# Shaping a minibinder against a Flavobacterium lipocalin-like protein

The binder covers a stretch of beta strands and their adjoining loops on a lipocalin-like domain-containing protein from Flavobacterium sp. The strands offer aliphatic and aromatic side chains mixed with polar ones, while the loops are rich in amides and acids.

Target sequence: MKNLFYIFFSFLLFSCSGDDANSSVDPIHNPSFSVDFLLNRWSFDKVTLNGTSFGYQNQPNCLKDGFAFLNNPGQVRQYEEQIFTNEDCSANNLNLEWKINEDTISFFFGNQLVLDYKVISLTQDKFVYSYYADINNDNIKDNVTVEAVPYY

Starting binder, a helical miniprotein of 89 residues: MSEEEEEEEIEEEDMAQYLFATALSYARAFIAEIENGDYSDEEIQAKLLRALLFIARRRRLARDNEEVANAISEFFNEALEAAKKKLSK

Structure prediction before any mutation:
Amino acid sequence: MKNLFYIFFSFLLFSCSGDDANSSVDPIHNPSFSVDFLLNRWSFDKVTLNGTSFGYQNQPNCLKDGFAFLNNPGQVRQYEEQIFTNEDCSANNLNLEWKINEDTISFFFGNQLVLDYKVISLTQDKFVYSYYADINNDNIKDNVTVEAVPYY
Amino acid sequence: MSEEEEEEEIEEEDMAQYLFATALSYARAFIAEIENGDYSDEEIQAKLLRALLFIARRRRLARDNEEVANAISEFFNEALEAAKKKLSK
Repeated sequence: MKNLFYIFFSFLLFSCSGDDANSSVDPIHNPSFSVDFLLNRWSFDKVTLNGTSFGYQNQPNCLKDGFAFLNNPGQVRQYEEQIFTNEDCSANNLNLEWKINEDTISFFFGNQLVLDYKVISLTQDKFVYSYYADINNDNIKDNVTVEAVPYY
Repeated sequence: MSEEEEEEEIEEEDMAQYLFATALSYARAFIAEIENGDYSDEEIQAKLLRALLFIARRRRLARDNEEVANAISEFFNEALEAAKKKLSK
């Protein structure tokens, strides 16, 4: 069975109330990177903020912070992120739906677009992406580049 | 009635509350850590960067809820001020 049979057949089969034509919605559209490599569990390695790089620091004595991309049959495409805080290793979770268009991963909560990643590089051993965020609350978005490695 | 519309409506209020609570948790955890710890300036900068990344993500995700986004911005400012205090000595 091909692992590329996504729910998009279901989306393509939601027709308008008219004839069968023809709505074409592809949640994984013309990716510029290997989706198979993306479908992994990742941890954070390095963050670059406006050209300055820092090694990512996990919470001491806790499991590593990380995220995963999933594309399980019969489910929407899930992004799952888990971050640990405090000495008791309190978990902070974030779950979103993802879609791909070319070099961009778009994240949705419900049907609302909430975040985009631009994929810079993706191999089996490294995932490099960037996004914009206002880090200092001056209404100017900064470029954030993250280098992630497989979660070991 | 559209099931898709119902799903969107239900998730929006839960999402806003979740974003607020987790951003507050991050800010409080960071501030407590740097105020009670004995970290070098480099360590404080690395910890601040981690905190801002995840607080900023919550703010960005909340951007269509101005009240929540503004509250998260207050947590941002508290974290920045706590770090500036430690770094300026």

Nothing here is measured: all structures and effects on binding are computed. Each candidate adds mutations to the parent sequence, the best binder up to that point, and is compared with it.

## Helices over the strands

What is the net effect on binding of changing methionine 15 to tyrosine?

A predicted loss. Met15, in the binder's first helix, rests against target Phe109. The tyrosine cannot be placed reliably, so the contacts offer no explanation.

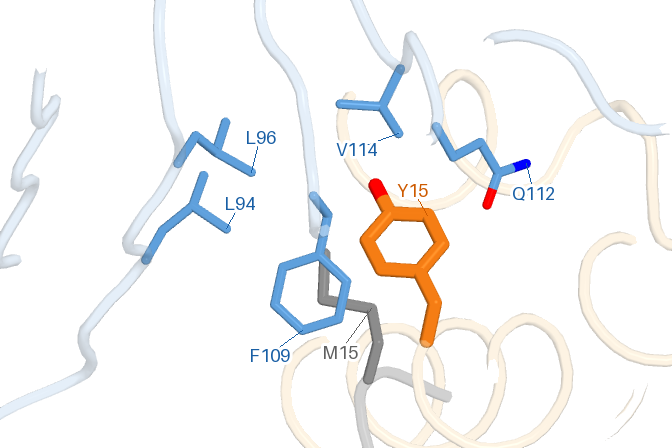
Methionine 15 to tyrosine near target Leu94 and Phe109, with the old side chain gray, the new one orange and target residues blue. Throughout, dashed lines are the polar contacts of just the one model drawn; some don't hold up in repeat predictions, and the text doesn't count them.

Would passing over leucine 49 to methionine mean missing a better binder?

No, predicted binding declines. In the binder's second helix, Leu49 meets the target's Val47, Leu49 and Phe54. Methionine keeps only target Leu49, and that narrower fit may outweigh a new hydrogen bond from binder Arg57 to target Tyr79.

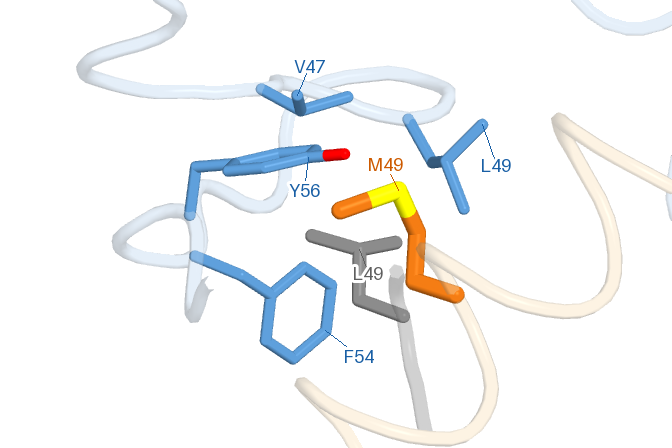
Leucine 49 to methionine beside target Val47, Leu49 and Phe54.

Would phenylalanine 54 to tyrosine be expected to raise or lower binding?

Lower it, most likely. The binder's Phe54, also in the second helix, lies against target Ile83. An added hydroxyl may be costly to bury there, though the tyrosine's position is uncertain.

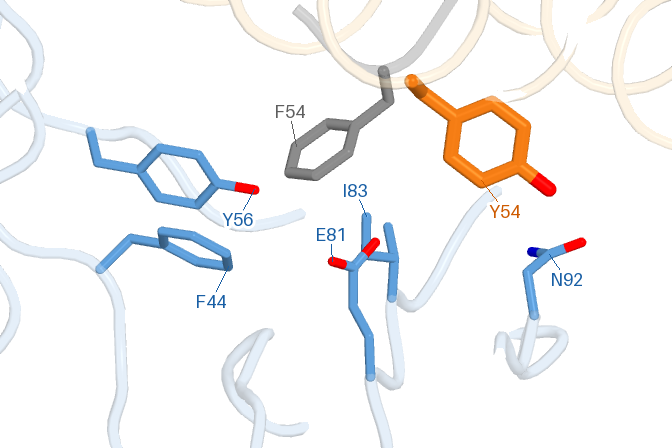
Phenylalanine 54 to tyrosine with target Glu81, Ile83 and Asn92.

## Loops around the rim

Does the binder gain or lose affinity on changing arginine 63 to serine?

It loses predicted affinity. From a binder loop, Arg63 hydrogen bonds to the backbone of target Leu113 and Val114 and leans on the valine. Serine is probably too short to do the same, but it has no dependable modelled position.

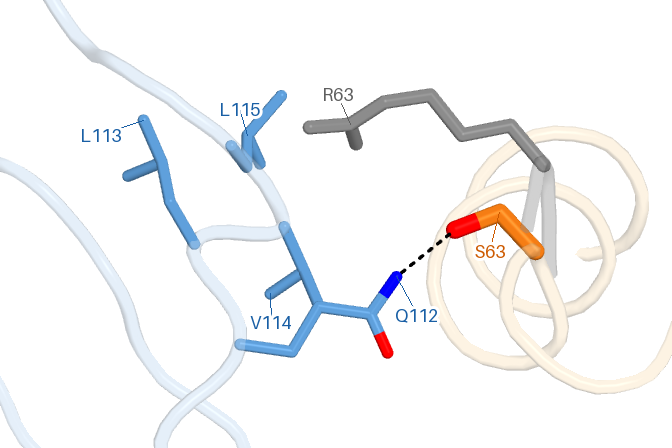
Arginine 63 to serine next to target Leu113 and Val114.

Is the candidate with alanine 56 to serine and phenylalanine 76 to tyrosine a stronger binder or a weaker one?

A weaker one, by prediction. In the third helix, Tyr76 keeps the phenylalanine's packing against target Ile135 and Asn137 and adds hydrogen bonds to the backbone of target Asp134 and Ile135. However, Ser56 in the second helix gives up alanine's faint contact with that region, and binder Ser73 loses its backbone hydrogen bond to target Asn137. Either mutation could be responsible.

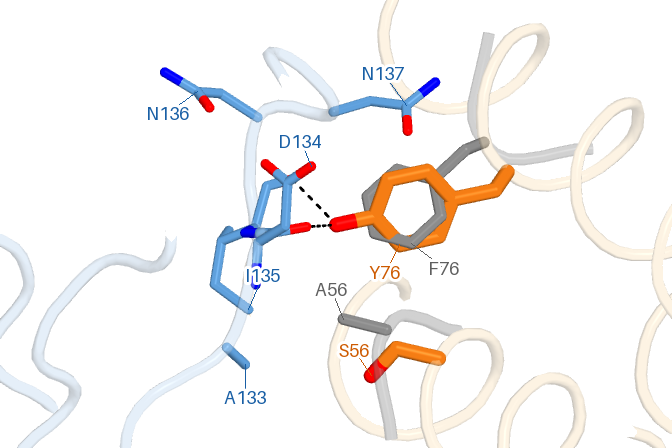
Phenylalanine 76 to tyrosine and alanine 56 to serine along target Ala133 through Asn137.

Does glycine 37 to histidine compromise binding?

No, it strengthens predicted binding, and His37 joins the parent sequence. Glycine in this binder loop has no lasting contact with the target, whereas histidine lies against target Glu87 and hydrogen bonds to it. Binder Glu33 also gains a hydrogen bond to target Gln59 and settles against Glu87, despite their like charges. The benefit plausibly comes from extending the interface.

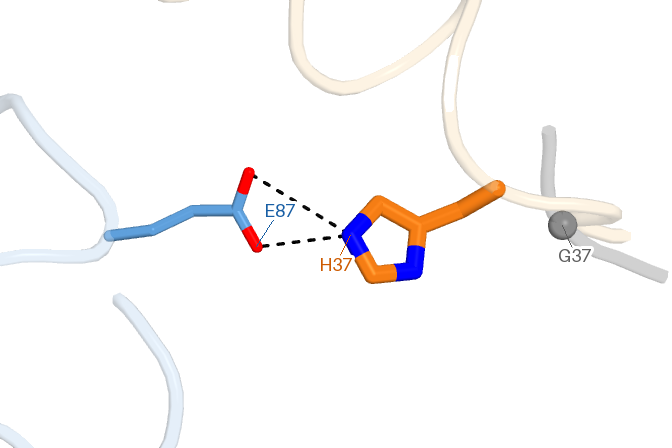
Glycine 37 to histidine beside target Glu87.

## Along the first and second helices

What is the net effect of serine 25 to glutamine together with arginine 57 to glutamate?

A computed gain in binding, and both mutations are kept. Gln25 in the first helix grazes target Thr85, Asn86 and Asn92, where serine has no stable contact. In the second helix, Arg57's salt bridge to target Glu81 and hydrogen bond to target Tyr117 give way to an acid near an acid. Binder Arg60 picks up target Ala133 but loses a hydrogen bond to the target backbone, and binder Leu52 leaves target Ile135. These contacts do not explain the gain.

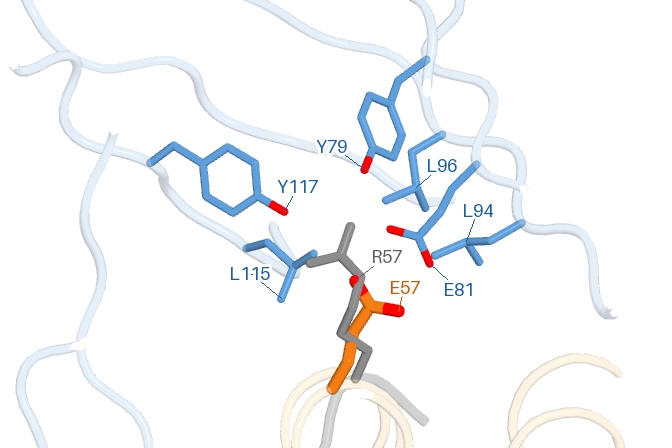
Arginine 57 to glutamate among target Tyr79, Glu81 and Tyr117.

Would skipping the candidate with methionine 15 to leucine and histidine 37 to asparagine mean missing a better binder?

No, modelled binding falls. Leu15 meets target Phe109 as methionine does, but Asn37 only brushes target Glu87, without histidine's hydrogen bond. That loss is a plausible cause, although neither mutation is tested alone.

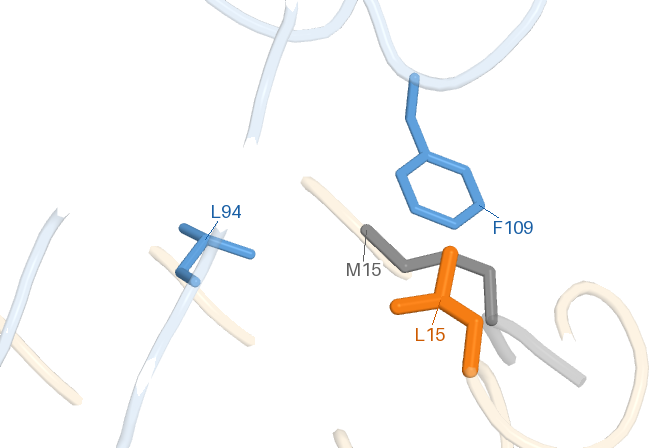
Methionine 15 to leucine near target Leu94 and Phe109.

Should methionine 15 to phenylalanine with alanine 46 to leucine raise or lower binding?

The pair is expected to raise it, and both enter the parent sequence. Phe15 retains target Phe109 and also reaches target Leu94. Leu46, in the second helix, adds target Phe54 to alanine's contact with target Gln57, and binder Leu52 returns to target Ile135. Both larger side chains seem to cover more nonpolar surface, so the credit cannot be assigned to just one.

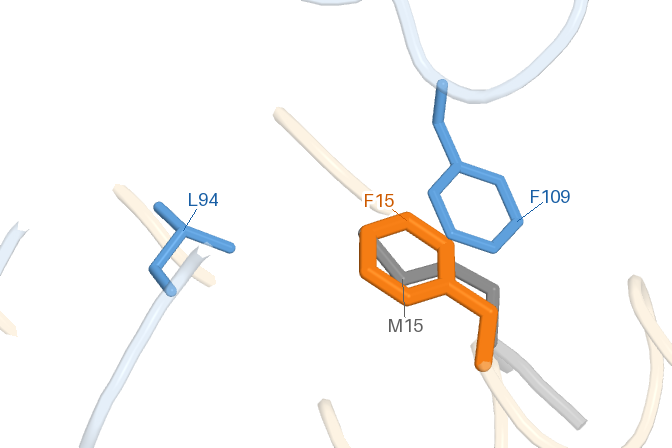
Methionine 15 to phenylalanine near target Leu94 and Phe109.

Is affinity gained or lost with glutamate 11 to valine and lysine 47 to methionine?

Predicted affinity drops sharply. Val11 in the first helix sits against target Phe109, which glutamate only skims. In the second helix, Lys47 lies along target Gln57 and hydrogen bonds to it, while methionine cannot donate that bond and hardly makes contact. Binder Gln25 gains a hydrogen bond to target Asn92, and binder Ala29 leaves target Asn86. Losing the lysine may matter, but so may removing the glutamate.

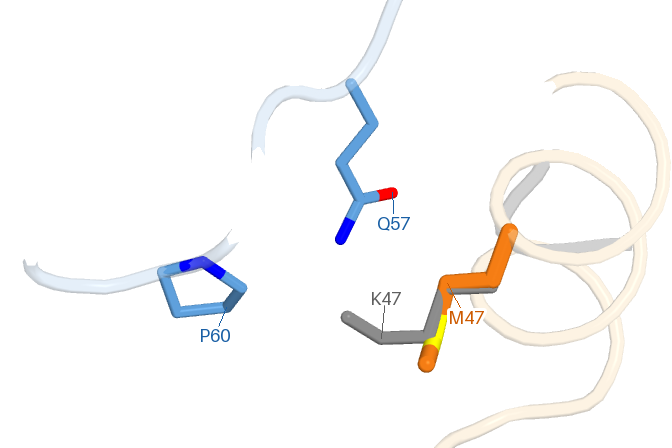
Lysine 47 to methionine with target Gln57 and Pro60.

Does glutamate 33 to glutamine make a stronger binder or a weaker one?

Neither: computed binding is about equal, and Glu33 stays in the first helix. Glutamine still touches target Glu87 and removes the like-charge pairing, but target Gln59 loses its hydrogen bonds to binder residues 33 and 50. The effects may cancel.

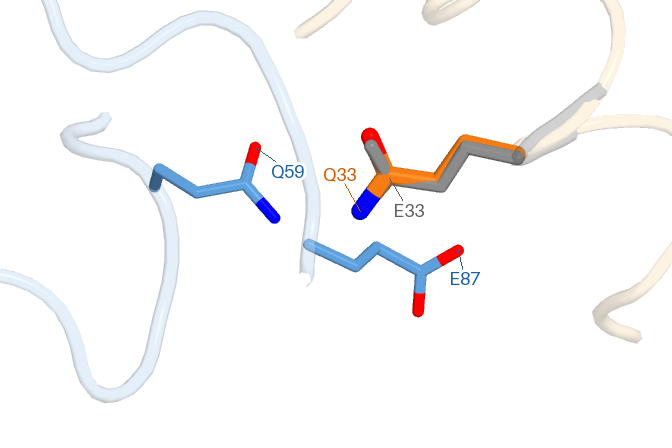
Glutamate 33 to glutamine with target Gln59 and Glu87.

## The second helix and its neighbours

Is binding compromised by alanine 29 to valine plus leucine 61 to phenylalanine?

Yes, severely, according to the prediction. Ala29 in the first helix sits against target Asn86, and Leu61 in the second nestles among target Leu94, Val114 and Leu115. The bulkier replacements might crowd these sites, but neither can be located with confidence.

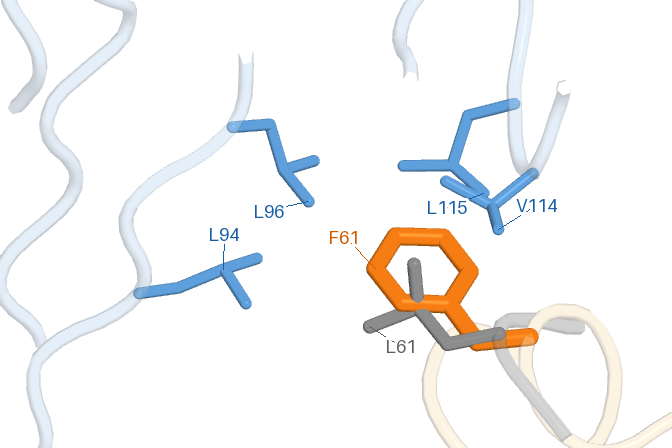
Leucine 61 to phenylalanine, laid onto the parent sequence's pose, with target Leu94, Val114 and Leu115.

What net effect follows from glutamine 25 to asparagine and leucine 49 to isoleucine?

Essentially none on predicted binding, so neither is adopted. Asn25 loses glutamine's light contacts, while Ile49 keeps target Phe54 and adds target Leu49. Elsewhere, gains such as a hydrogen bond from binder Asp64 to target Gln112 may offset packing lost by binder Ala29 and Arg63.

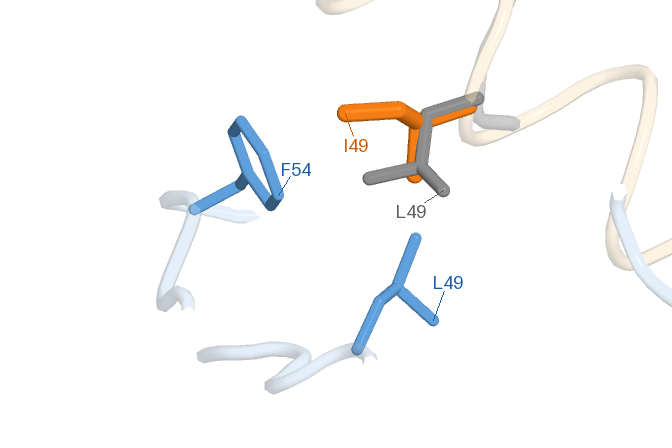
Leucine 49 to isoleucine beside target Leu49 and Phe54.

Would leaving out the candidate with arginine 50 to glutamine and arginine 60 to tryptophan mean missing a better binder?

No, modelled binding is far weaker. Arg50 forms a salt bridge with target Asp65 and hydrogen bonds to the target's Tyr56, Gln59 and the backbone of Gln57 and Phe84. Of these bonds, the shorter, neutral glutamine retains only that to Gln57. Trp60 keeps target Ala133 but trades target Leu115 and Tyr131 for Asp134. The whole binder shifts, with its first helix gaining contacts as others disappear. Breaking Arg50's network is a likely contributor, though the tryptophan may share the blame.

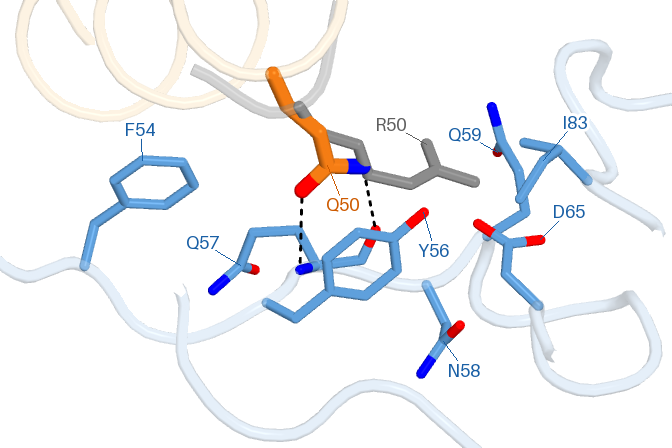
Arginine 50 to glutamine among target Tyr56, Gln57, Gln59 and Asp65.

Is leucine 49 to lysine expected to raise or lower binding?

Neither; it likely leaves binding unchanged, and leucine remains. Lysine still rests on target Phe54, presumably using the hydrocarbon part of its side chain. Binder Gln25 gains a hydrogen bond to target Asn92, while binder Leu52 parts from target Ile135.

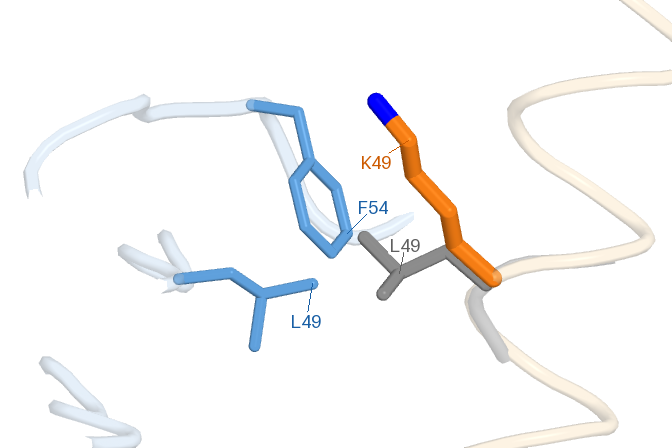
Leucine 49 to lysine beside target Leu49 and Phe54.

Does the candidate with leucine 61 to phenylalanine and serine 73 to proline gain or lose affinity?

It loses a great deal of predicted affinity. Phe61 keeps leucine's partners and adds target Leu96, and Pro73, like serine, scarcely reaches target Asn137. Other contacts appear, including a salt bridge from binder Arg58 to target Glu81, while binder Ala29 and Arg63 lose packing. The contacts alone do not account for so large a fall. Proline may disrupt the third helix, and the phenylalanine is also suspect because both candidates carrying it fare badly.

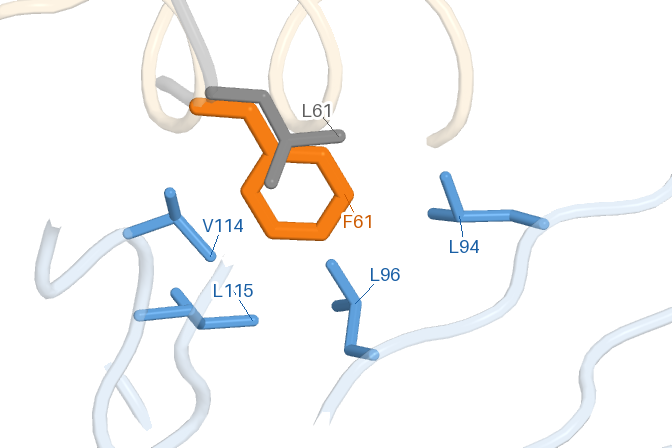
Leucine 61 to phenylalanine among target Leu94, Leu96, Val114 and Leu115.

## The whole interface

The best design overall: MSEEEEEEEIEEEDFAQYLFATALQYARAFIAEIENHDYSDEEIQLKLLRALLFIAERRRLARDNEEVANAISEFFNEALEAAKKKLSK

It carries Phe15, Gln25, His37, Leu46 and Glu57. It is predicted to bind far better than the starting design, and its interface is modelled with confidence.

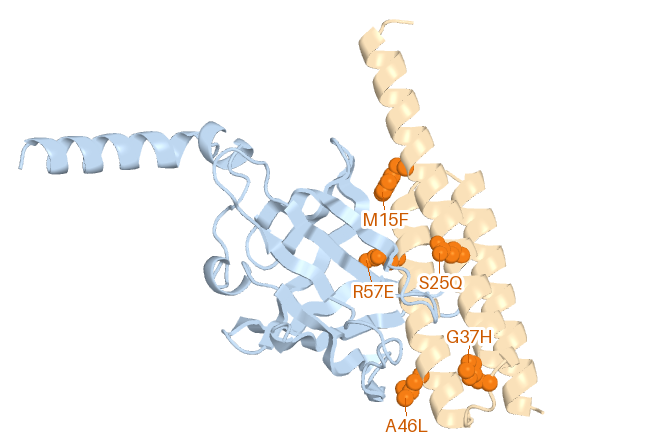
The final complex, with the target pale blue, the binder pale orange and side chains that differ from the start as orange spheres.

What does this target want from a binder?

Over the strands, the predictions favor nonpolar side chains: binder Phe15 on target Leu94 and Phe109, binder Leu46 on target Phe54, binder Phe54 on target Ile83, and binder Leu61 among target Leu94, Val114 and Leu115. Binder position 49 is more forgiving, accepting lysine or, alongside Asn25, isoleucine.

Around that core, they favor hydrogen bond donors with some reach: binder His37 for target Glu87, binder Lys47 for target Gln57, binder Arg50 for target Asp65 and its surroundings, and binder Arg63 for the target backbone at Leu113. Simple charge matching is an incomplete guide, since binder Glu57, introduced with Gln25, is favored despite a neighbouring target acid.

In the binder, the predictions argue against tyrosine at 15 or 54, methionine at 49 and serine at 63. The steepest predicted losses come from Val11 with Met47, Gln50 with Trp60, and Phe61 with either Val29 or Pro73, warnings that apply to those pairs rather than to any one mutation.